Designing a minibinder for a Streptomyces pterin dehydratase

How can a small protein grip a helical surface that mixes charges, hydroxyl groups and nonpolar patches? Covering nonpolar side chains is generally favorable, but polar groups that lose their water need new partners. The target posing this problem is a putative pterin-4-alpha-carbinolamine dehydratase from Streptomyces.

Target sequence: MPSEPLSQKEIEDRLRELPGWAFEDDHLVRTYRLATHRAASALVSHIAVVQDELNHHSDLTLGYDTVRLSVNSHDAGGLVTEKDFDLAERVESLVPAHGAS

Starting minibinder, 85 residues: MANLSEKEREIVRLFLEAAEEFRRMLESGDLSEEARVLIRAFLALIERLQQTPPGSPNYTAYLGALQHMYDLIMEVLREEEARRQ

Backbone model:
Amino acid sequence: MPSEPLSQKEIEDRLRELPGWAFEDDHLVRTYRLATHRAASALVSHIAVVQDELNHHSDLTLGYDTVRLSVNSHDAGGLVTEKDFDLAERVESLVPAHGAS
Amino acid sequence: MANLSEKEREIVRLFLEAAEEFRRMLESGDLSEEARVLIRAFLALIERLQQTPPGSPNYTAYLGALQHMYDLIMEVLREEEARRQ
């Protein structure tokens, strides 16, 4: 089933439940900070597995002590859909174990 | 677990044994904060693996991520052991 693009209002409403996530240039974005490079690397590995499991992938960037996600849905014309929020929610559920902020 | 290869079953067993050891280490209170963070991440991934059907397409990716996290933990523990000497 093709994903339906969400309206700006729908996106803003959903983002109220995802503190730290933002809507920028037709993407959902989030940057996590970790205490060490190894902790950031471990978080990247966990997120990558989740993205493969969902068959939905962000631009996932490992910095020295940060992990950044930027995601939208290419099959919806490069717009934000429910799949993007599914990924954001799954990432939020796993990050507390990693000590990310 | 009926869909796991013999090799995958052995690897899962080894990671579950490591998880038990890491849980005991968390309880002892002798770990650095970096080791604690990495161990908690490893244990969370173990829980996720145990909730993932063995025939799922990404099961091997979980094993790869667990191996990566295990290696990071061992690096930290070895560095900390060297510093105590």
């Amino acid at each position: 089933m093709p994903s339906e693009p969400l309206s700006q209002k729908e996106i803003e409403d959903r983002l109220r439940e995802l503190p730290g996530w933002a809507f920028e240039d037709d993407h959902l974005v989030r940057t996590y900070r970790l205490a060490t490079h190894r902790a950031a690397s471990a978080l990247v590995s966990h997120i990558a597995v989740v993205q493969d499991e969902l068959n939905h992938h962000s631009d996932l960037t490992l910095g020295y002590d940060t992990v950044r996600l930027s995601v939208n849905s290419h099959d919806a014309g490069g717009l934000v859909t429910e799949k993007d929020f599914d990924l954001a929610e799954r990432v939020e559920s796993l990050v507390p174990a990693h000590g990310a902020s | 677990m009926a869909n796991l290869s013999e090799k995958e079953r052995e690897i899962v067993r080894l990671f579950l044994e490591a998880a038990e050891e890491f849980r005991r280490m968390l309880e002892s209170g002798d770990l650095s904060e970096e080791a604690r963070v990495l161990i908690r991440a490893f244990l969370a991934l173990i829980e996720r693996l145990q909730q993932t059907p063995p025939g799922s397409p990404n099961y091997t990716a979980y094993l790869g991520a667990l191996q990566h996290m295990y290696d990071l933990i061992m690096e930290v523990l070895r560095e900390e052991e060297a510093r105590r000497q």

The binder's second and third helices face a site that includes the target's charged R38 and E53, polar S41 and S45, nonpolar A42 and V49, and histidines H46 and H98. All structures and binding changes here come from computed predictions, not measurements. Each design modifies the parent sequence, meaning the best one so far, and replacements always refer to the binder.

1. What does A44->S in helix 2 do? It is predicted to be harmless, ranking about level with the start. Alanine only grazes target A97, and serine only grazes target H46 and A97, so the added hydroxyl seems to find little to do. The parent sequence stays.

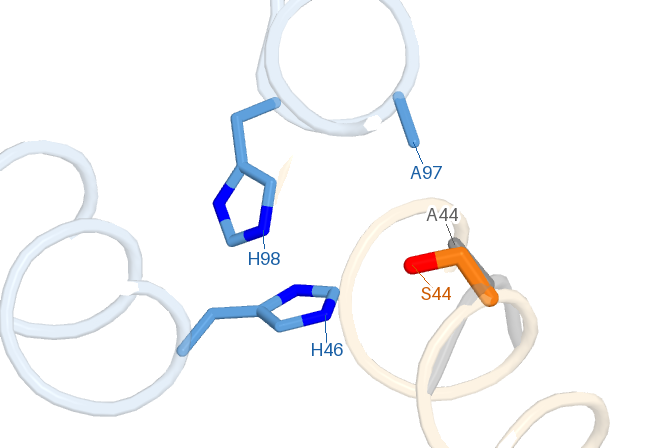
A44->S is shown near target H46, A97 and H98, with the old side chain gray, the new one orange and target residues blue. Only one of the repeated predictions is pictured each time, with dashes for its possible hydrogen bonds; the discussion ignores those that don't recur across predictions.

2. How does A44->S/H68->F fare? It ranks far worse. In helix 3, binder H68 hydrogen-bonds to target S41 and S45, whereas phenylalanine rests against both without being able to bond to their hydroxyls. Since A44->S alone is neutral, the lost hydrogen bonds are the likely cause.

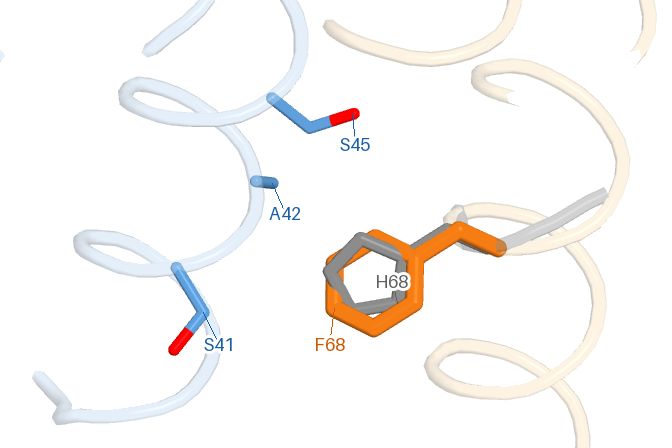
H68->F is shown with target S41, A42 and S45.

3. What follows from Y62->R/H68->T, both in helix 3? The pair is predicted to weaken binding greatly. In the parent sequence, Y62 lies against target V49 and hydrogen-bonds to target E53, while H68 bridges the two serines. Threonine may be too short for that bridge, but the variant cannot be placed reliably, and neither replacement is isolated.

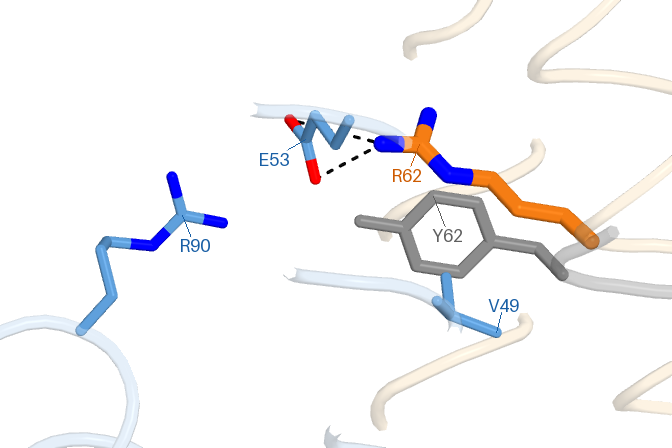
Y62->R is shown with target V49, E53 and R90.

4. Where does A44->F/H68->A rank? Far below the parent sequence. It puts a large ring at the edge of the interface and removes the imidazole that bonds to target S41 and S45. Either could matter, and the modelled complex is too uncertain to reveal new contacts.

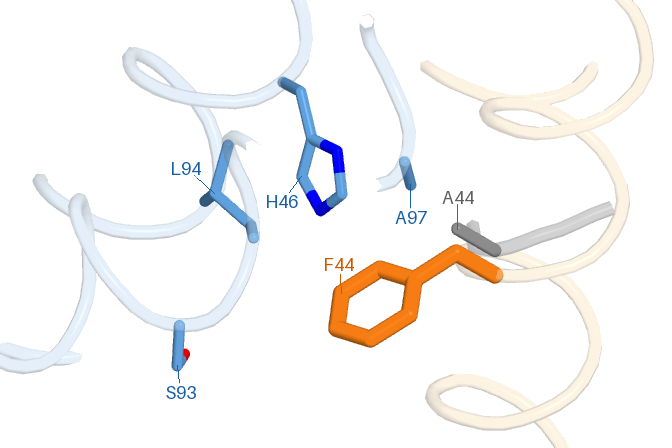
A44->F is shown with target H46, S93, L94 and A97.

5. What is the effect of H68->F/E75->R in helix 3? This design is a much poorer predicted binder, with no dependable docking geometry. Besides giving up the histidine, it reverses the charge of binder E75, which forms a salt bridge with target R38. Repulsion between the arginines plausibly adds to the damage.

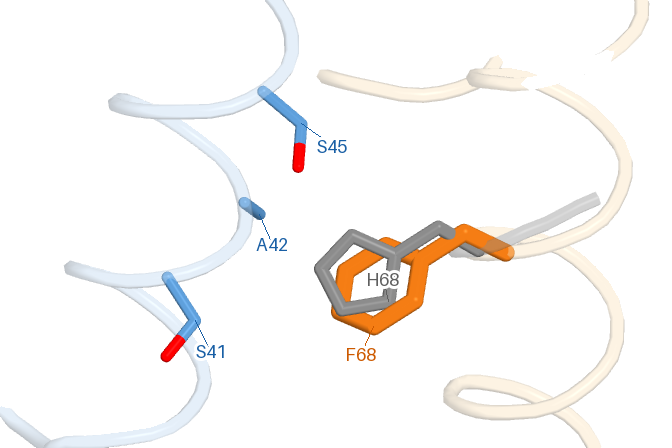
H68->F is drawn beside target S41, A42 and S45.

6. How does L45->W/E79->Q compare? It ranks far worse. Binder L45 in helix 2 sits against target H46, and binder E79 in helix 3 pairs with target R38. Tryptophan may crowd the first contact while glutamine removes the charge from the second, but the variant's placement is unresolved and their effects cannot be separated.

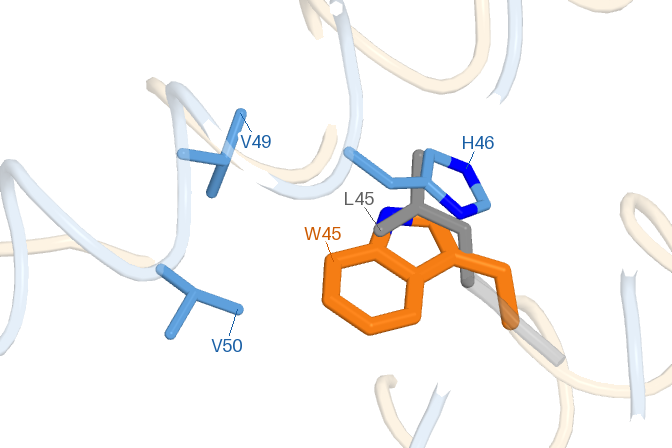
L45->W is shown with target H46, V49 and V50.

7. What happens with A41->G/P53->E? The pair is predicted to strengthen binding, and both replacements enter the parent sequence. Binder A41 in helix 2 presses against target H98, whereas glycine only brushes target H46, A97 and H98. Binder position 53 lies in a loop and makes no lasting target contact before or after. Losing the methyl group may let helix 2 settle more comfortably, though neither replacement is tested alone.

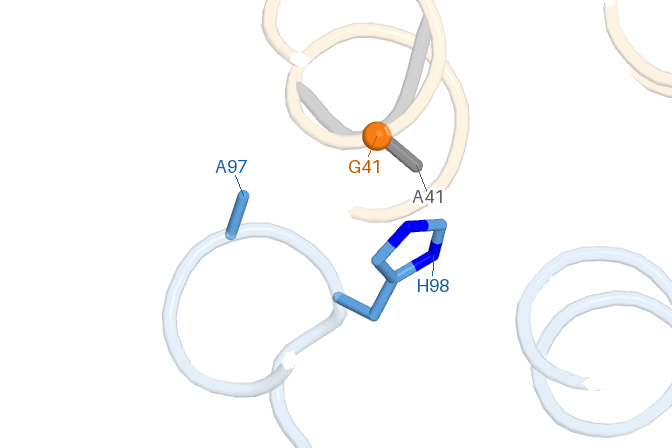
A41->G is shown with target A97 and H98.

8. How does the new parent sequence respond to M1->S/H68->F? The result ranks far worse. Binder position 1, in a loop, has no consistent target contact in either form. F68 again covers target S41 and S45 without hydrogen bonds. Elsewhere, binder A61 gains contact with target V49, but binder A65, M69 and L72 lose target S45, H46 and A42, respectively, suggesting that helix 3 shifts.

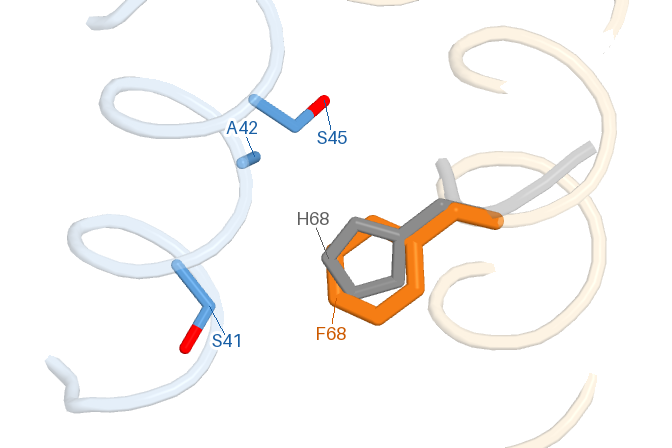
H68->F appears alongside target S41, A42 and S45.

9. What comes of E34->W/M69->L? It is predicted to be very harmful. Binder E34 in helix 2 hydrogen-bonds to target T36 and forms a salt bridge with target R38, while binder M69 in helix 3 touches target A42, H46 and H98. Tryptophan removes the carboxylate, and leucine puts a branched chain in place of a flexible one. No trustworthy arrangement emerges, and either change could be responsible.

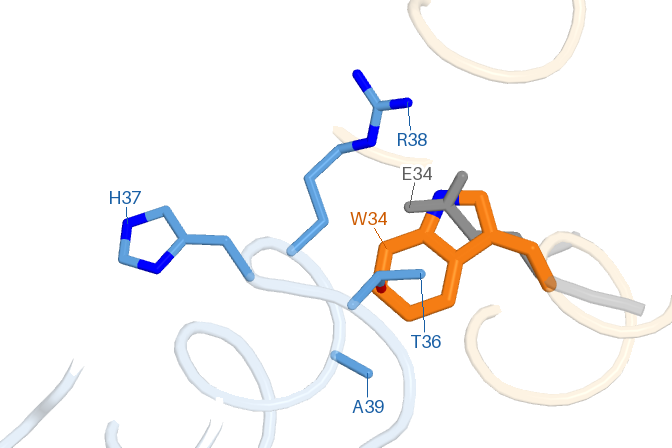
E34->W is laid onto the parent sequence's pose beside target T36, H37, R38 and A39.

10. What does R40->N in helix 2 do? It leaves the ranking essentially unchanged and is not kept. Both side chains merely skim target A97, so the length and charge of this arginine appear to contribute little.

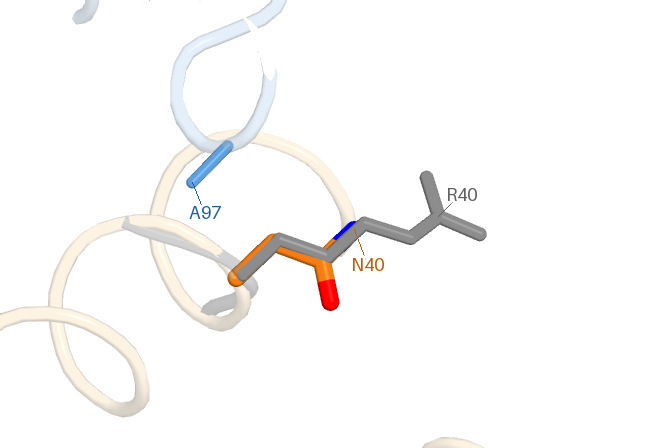
R40->N is shown with target A97.

11. How does G41->H/A44->Y in helix 2 fare? It is a far poorer predicted binder. Both small parent residues lightly touch target H46 and A97, and G41 also approaches target H98. Two added rings might hold the helix away from the target, although the prediction offers no reliable complex to confirm this.

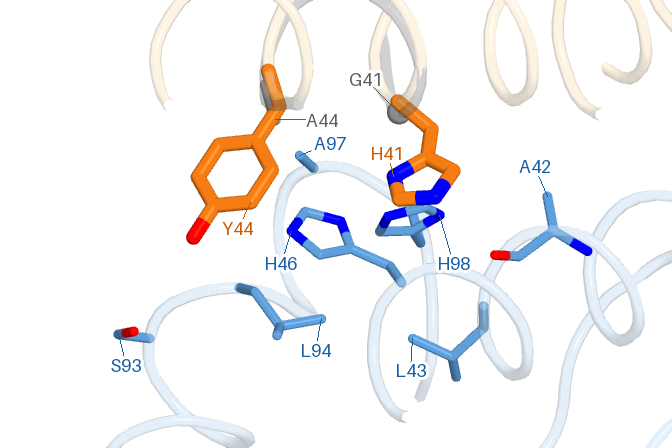
G41->H/A44->Y is laid onto the parent sequence's pose near target H46, L94, A97 and H98.

12. What is the effect of H68->F alone? It is predicted to weaken binding sharply. The hydrogen bonds to target S41 and S45 give way to simple packing. Binder A61 gains target V49, while binder A65 and M69 lose target S45 and H46. This replacement is therefore enough for a large loss, probably because the serines need a polar partner that a phenyl ring cannot supply.

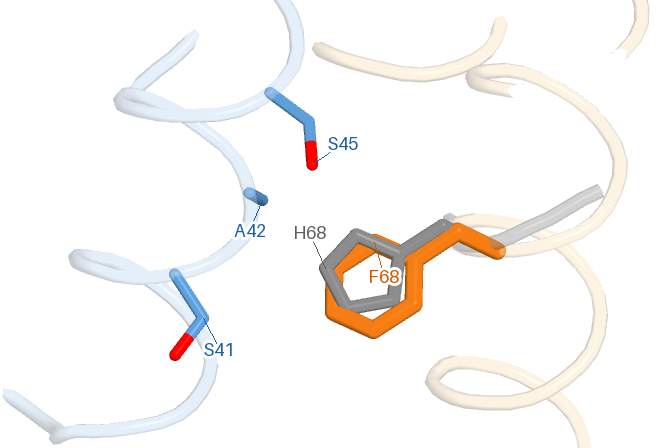
Target S41, A42 and S45 are drawn around H68->F.

13. Where does M69->V in helix 3 rank? It ranks better and joins the parent sequence. Methionine reaches target A42, H46 and H98. The shorter valine keeps only target A42, and binder A61 gains contact with target V49. A compact side chain may seat the helix better, but the A61 contact also appears in poorer designs, so the contacts do not fully explain the gain.

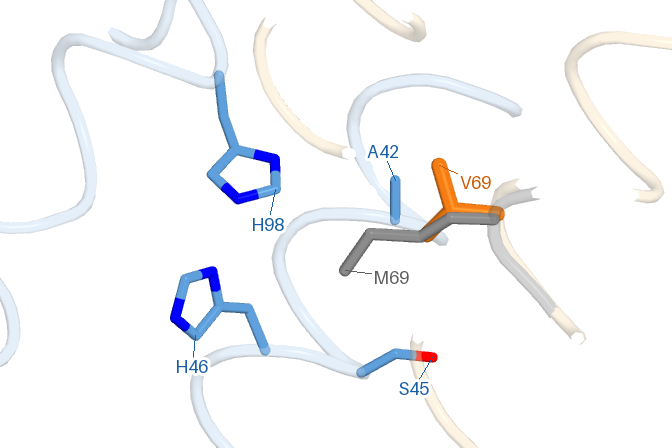
M69->V is shown with target A42, S45, H46 and H98.

14. What happens with A44->Y alone? It is predicted to be harmless, ranking about the same, and is not carried forward. Where alanine grazes target H46 and A97, tyrosine lies against both and target L94, and binder G41 gains a backbone hydrogen bond to the backbone of target A97. More contact evidently need not improve the ranking. This tolerance points toward G41->H as the trouble in design 11, though the parent sequence has since changed.

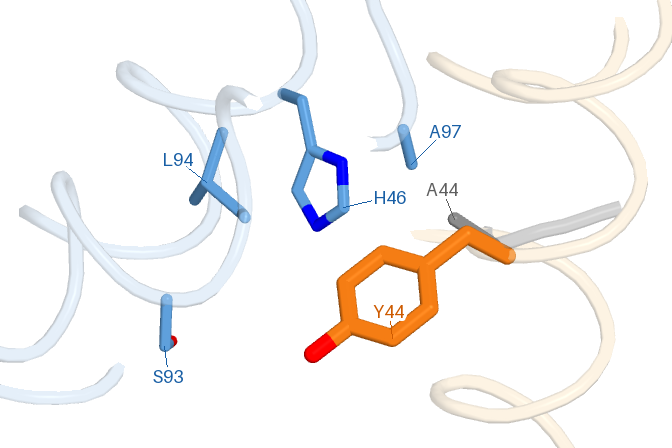
A44->Y is shown with target H46, S93, L94 and A97.

15. How does N58->H/Y62->K in helix 3 compare? It ranks worse. Binder N58 touches target E53, and histidine adds target D52. Lysine keeps the tyrosine's contact with target V49 and exchanges its packing and hydrogen bond with target E53 for a salt bridge, while binder A61 loses target V49. The broad ring may suit this partly nonpolar patch better than a flexible charged chain, but the histidine could also contribute.

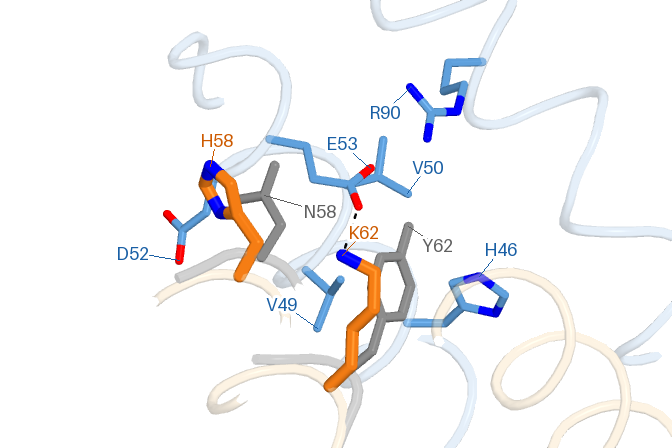
N58->H/Y62->K is shown with target H46, V49, V50, D52, E53 and R90.

16. What does E75->F in helix 3 do? It is predicted to weaken binding. The salt bridge to target R38 becomes a contact between ring and arginine. Although aromatic rings can interact favorably with arginine, this position seems to prefer an opposite charge.

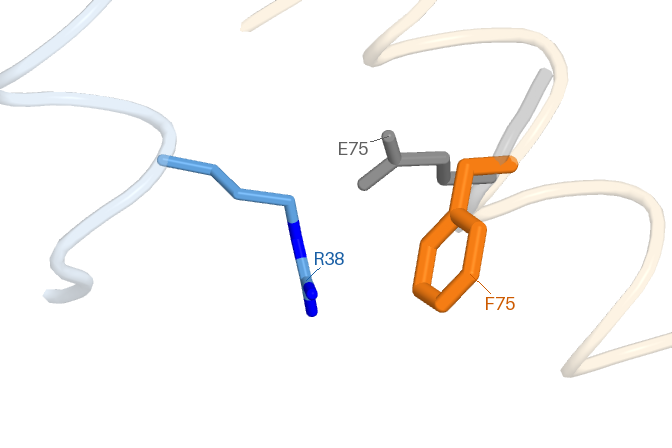
E75->F is shown with target R38.

The best overall is design 13, which carries A41->G/P53->E/M69->V. It ranks far better than the start, and its interface is predicted with confidence.

Final sequence: MANLSEKEREIVRLFLEAAEEFRRMLESGDLSEEARVLIRGFLALIERLQQTEPGSPNYTAYLGALQHVYDLIMEVLREEEARRQ

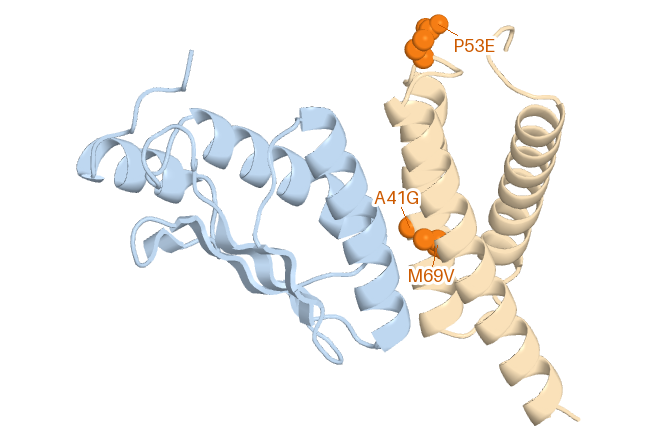
The final complex is shown with the target pale blue, the binder pale orange and the side chains that differ from the start as orange spheres.

The predictions favor a binder that matches this target's polar groups and stays compact between them. The clearest preference is for binder H68, which hydrogen-bonds to target S41 and S45. Acidic binder residues E34, E75 and E79 surround target R38, though only E75 is tested alone, and nonpolar binder L38, L72 and V76 lie against the same arginine. Binder Y62 spans target V49 and E53, binder R48 pairs with that glutamate, and binder L45 meets target H46.

Valine is favored over methionine at binder position 69, and glycine at 41 is favored at least in company with P53->E. Positions 40 and 44 tolerate the single replacements tried, without gain. The predictions argue against phenylalanine at 68 or 75 and, less certainly because the evidence comes from paired replacements, against bulky rings at 34, 41 or 45 and a positive charge at 62.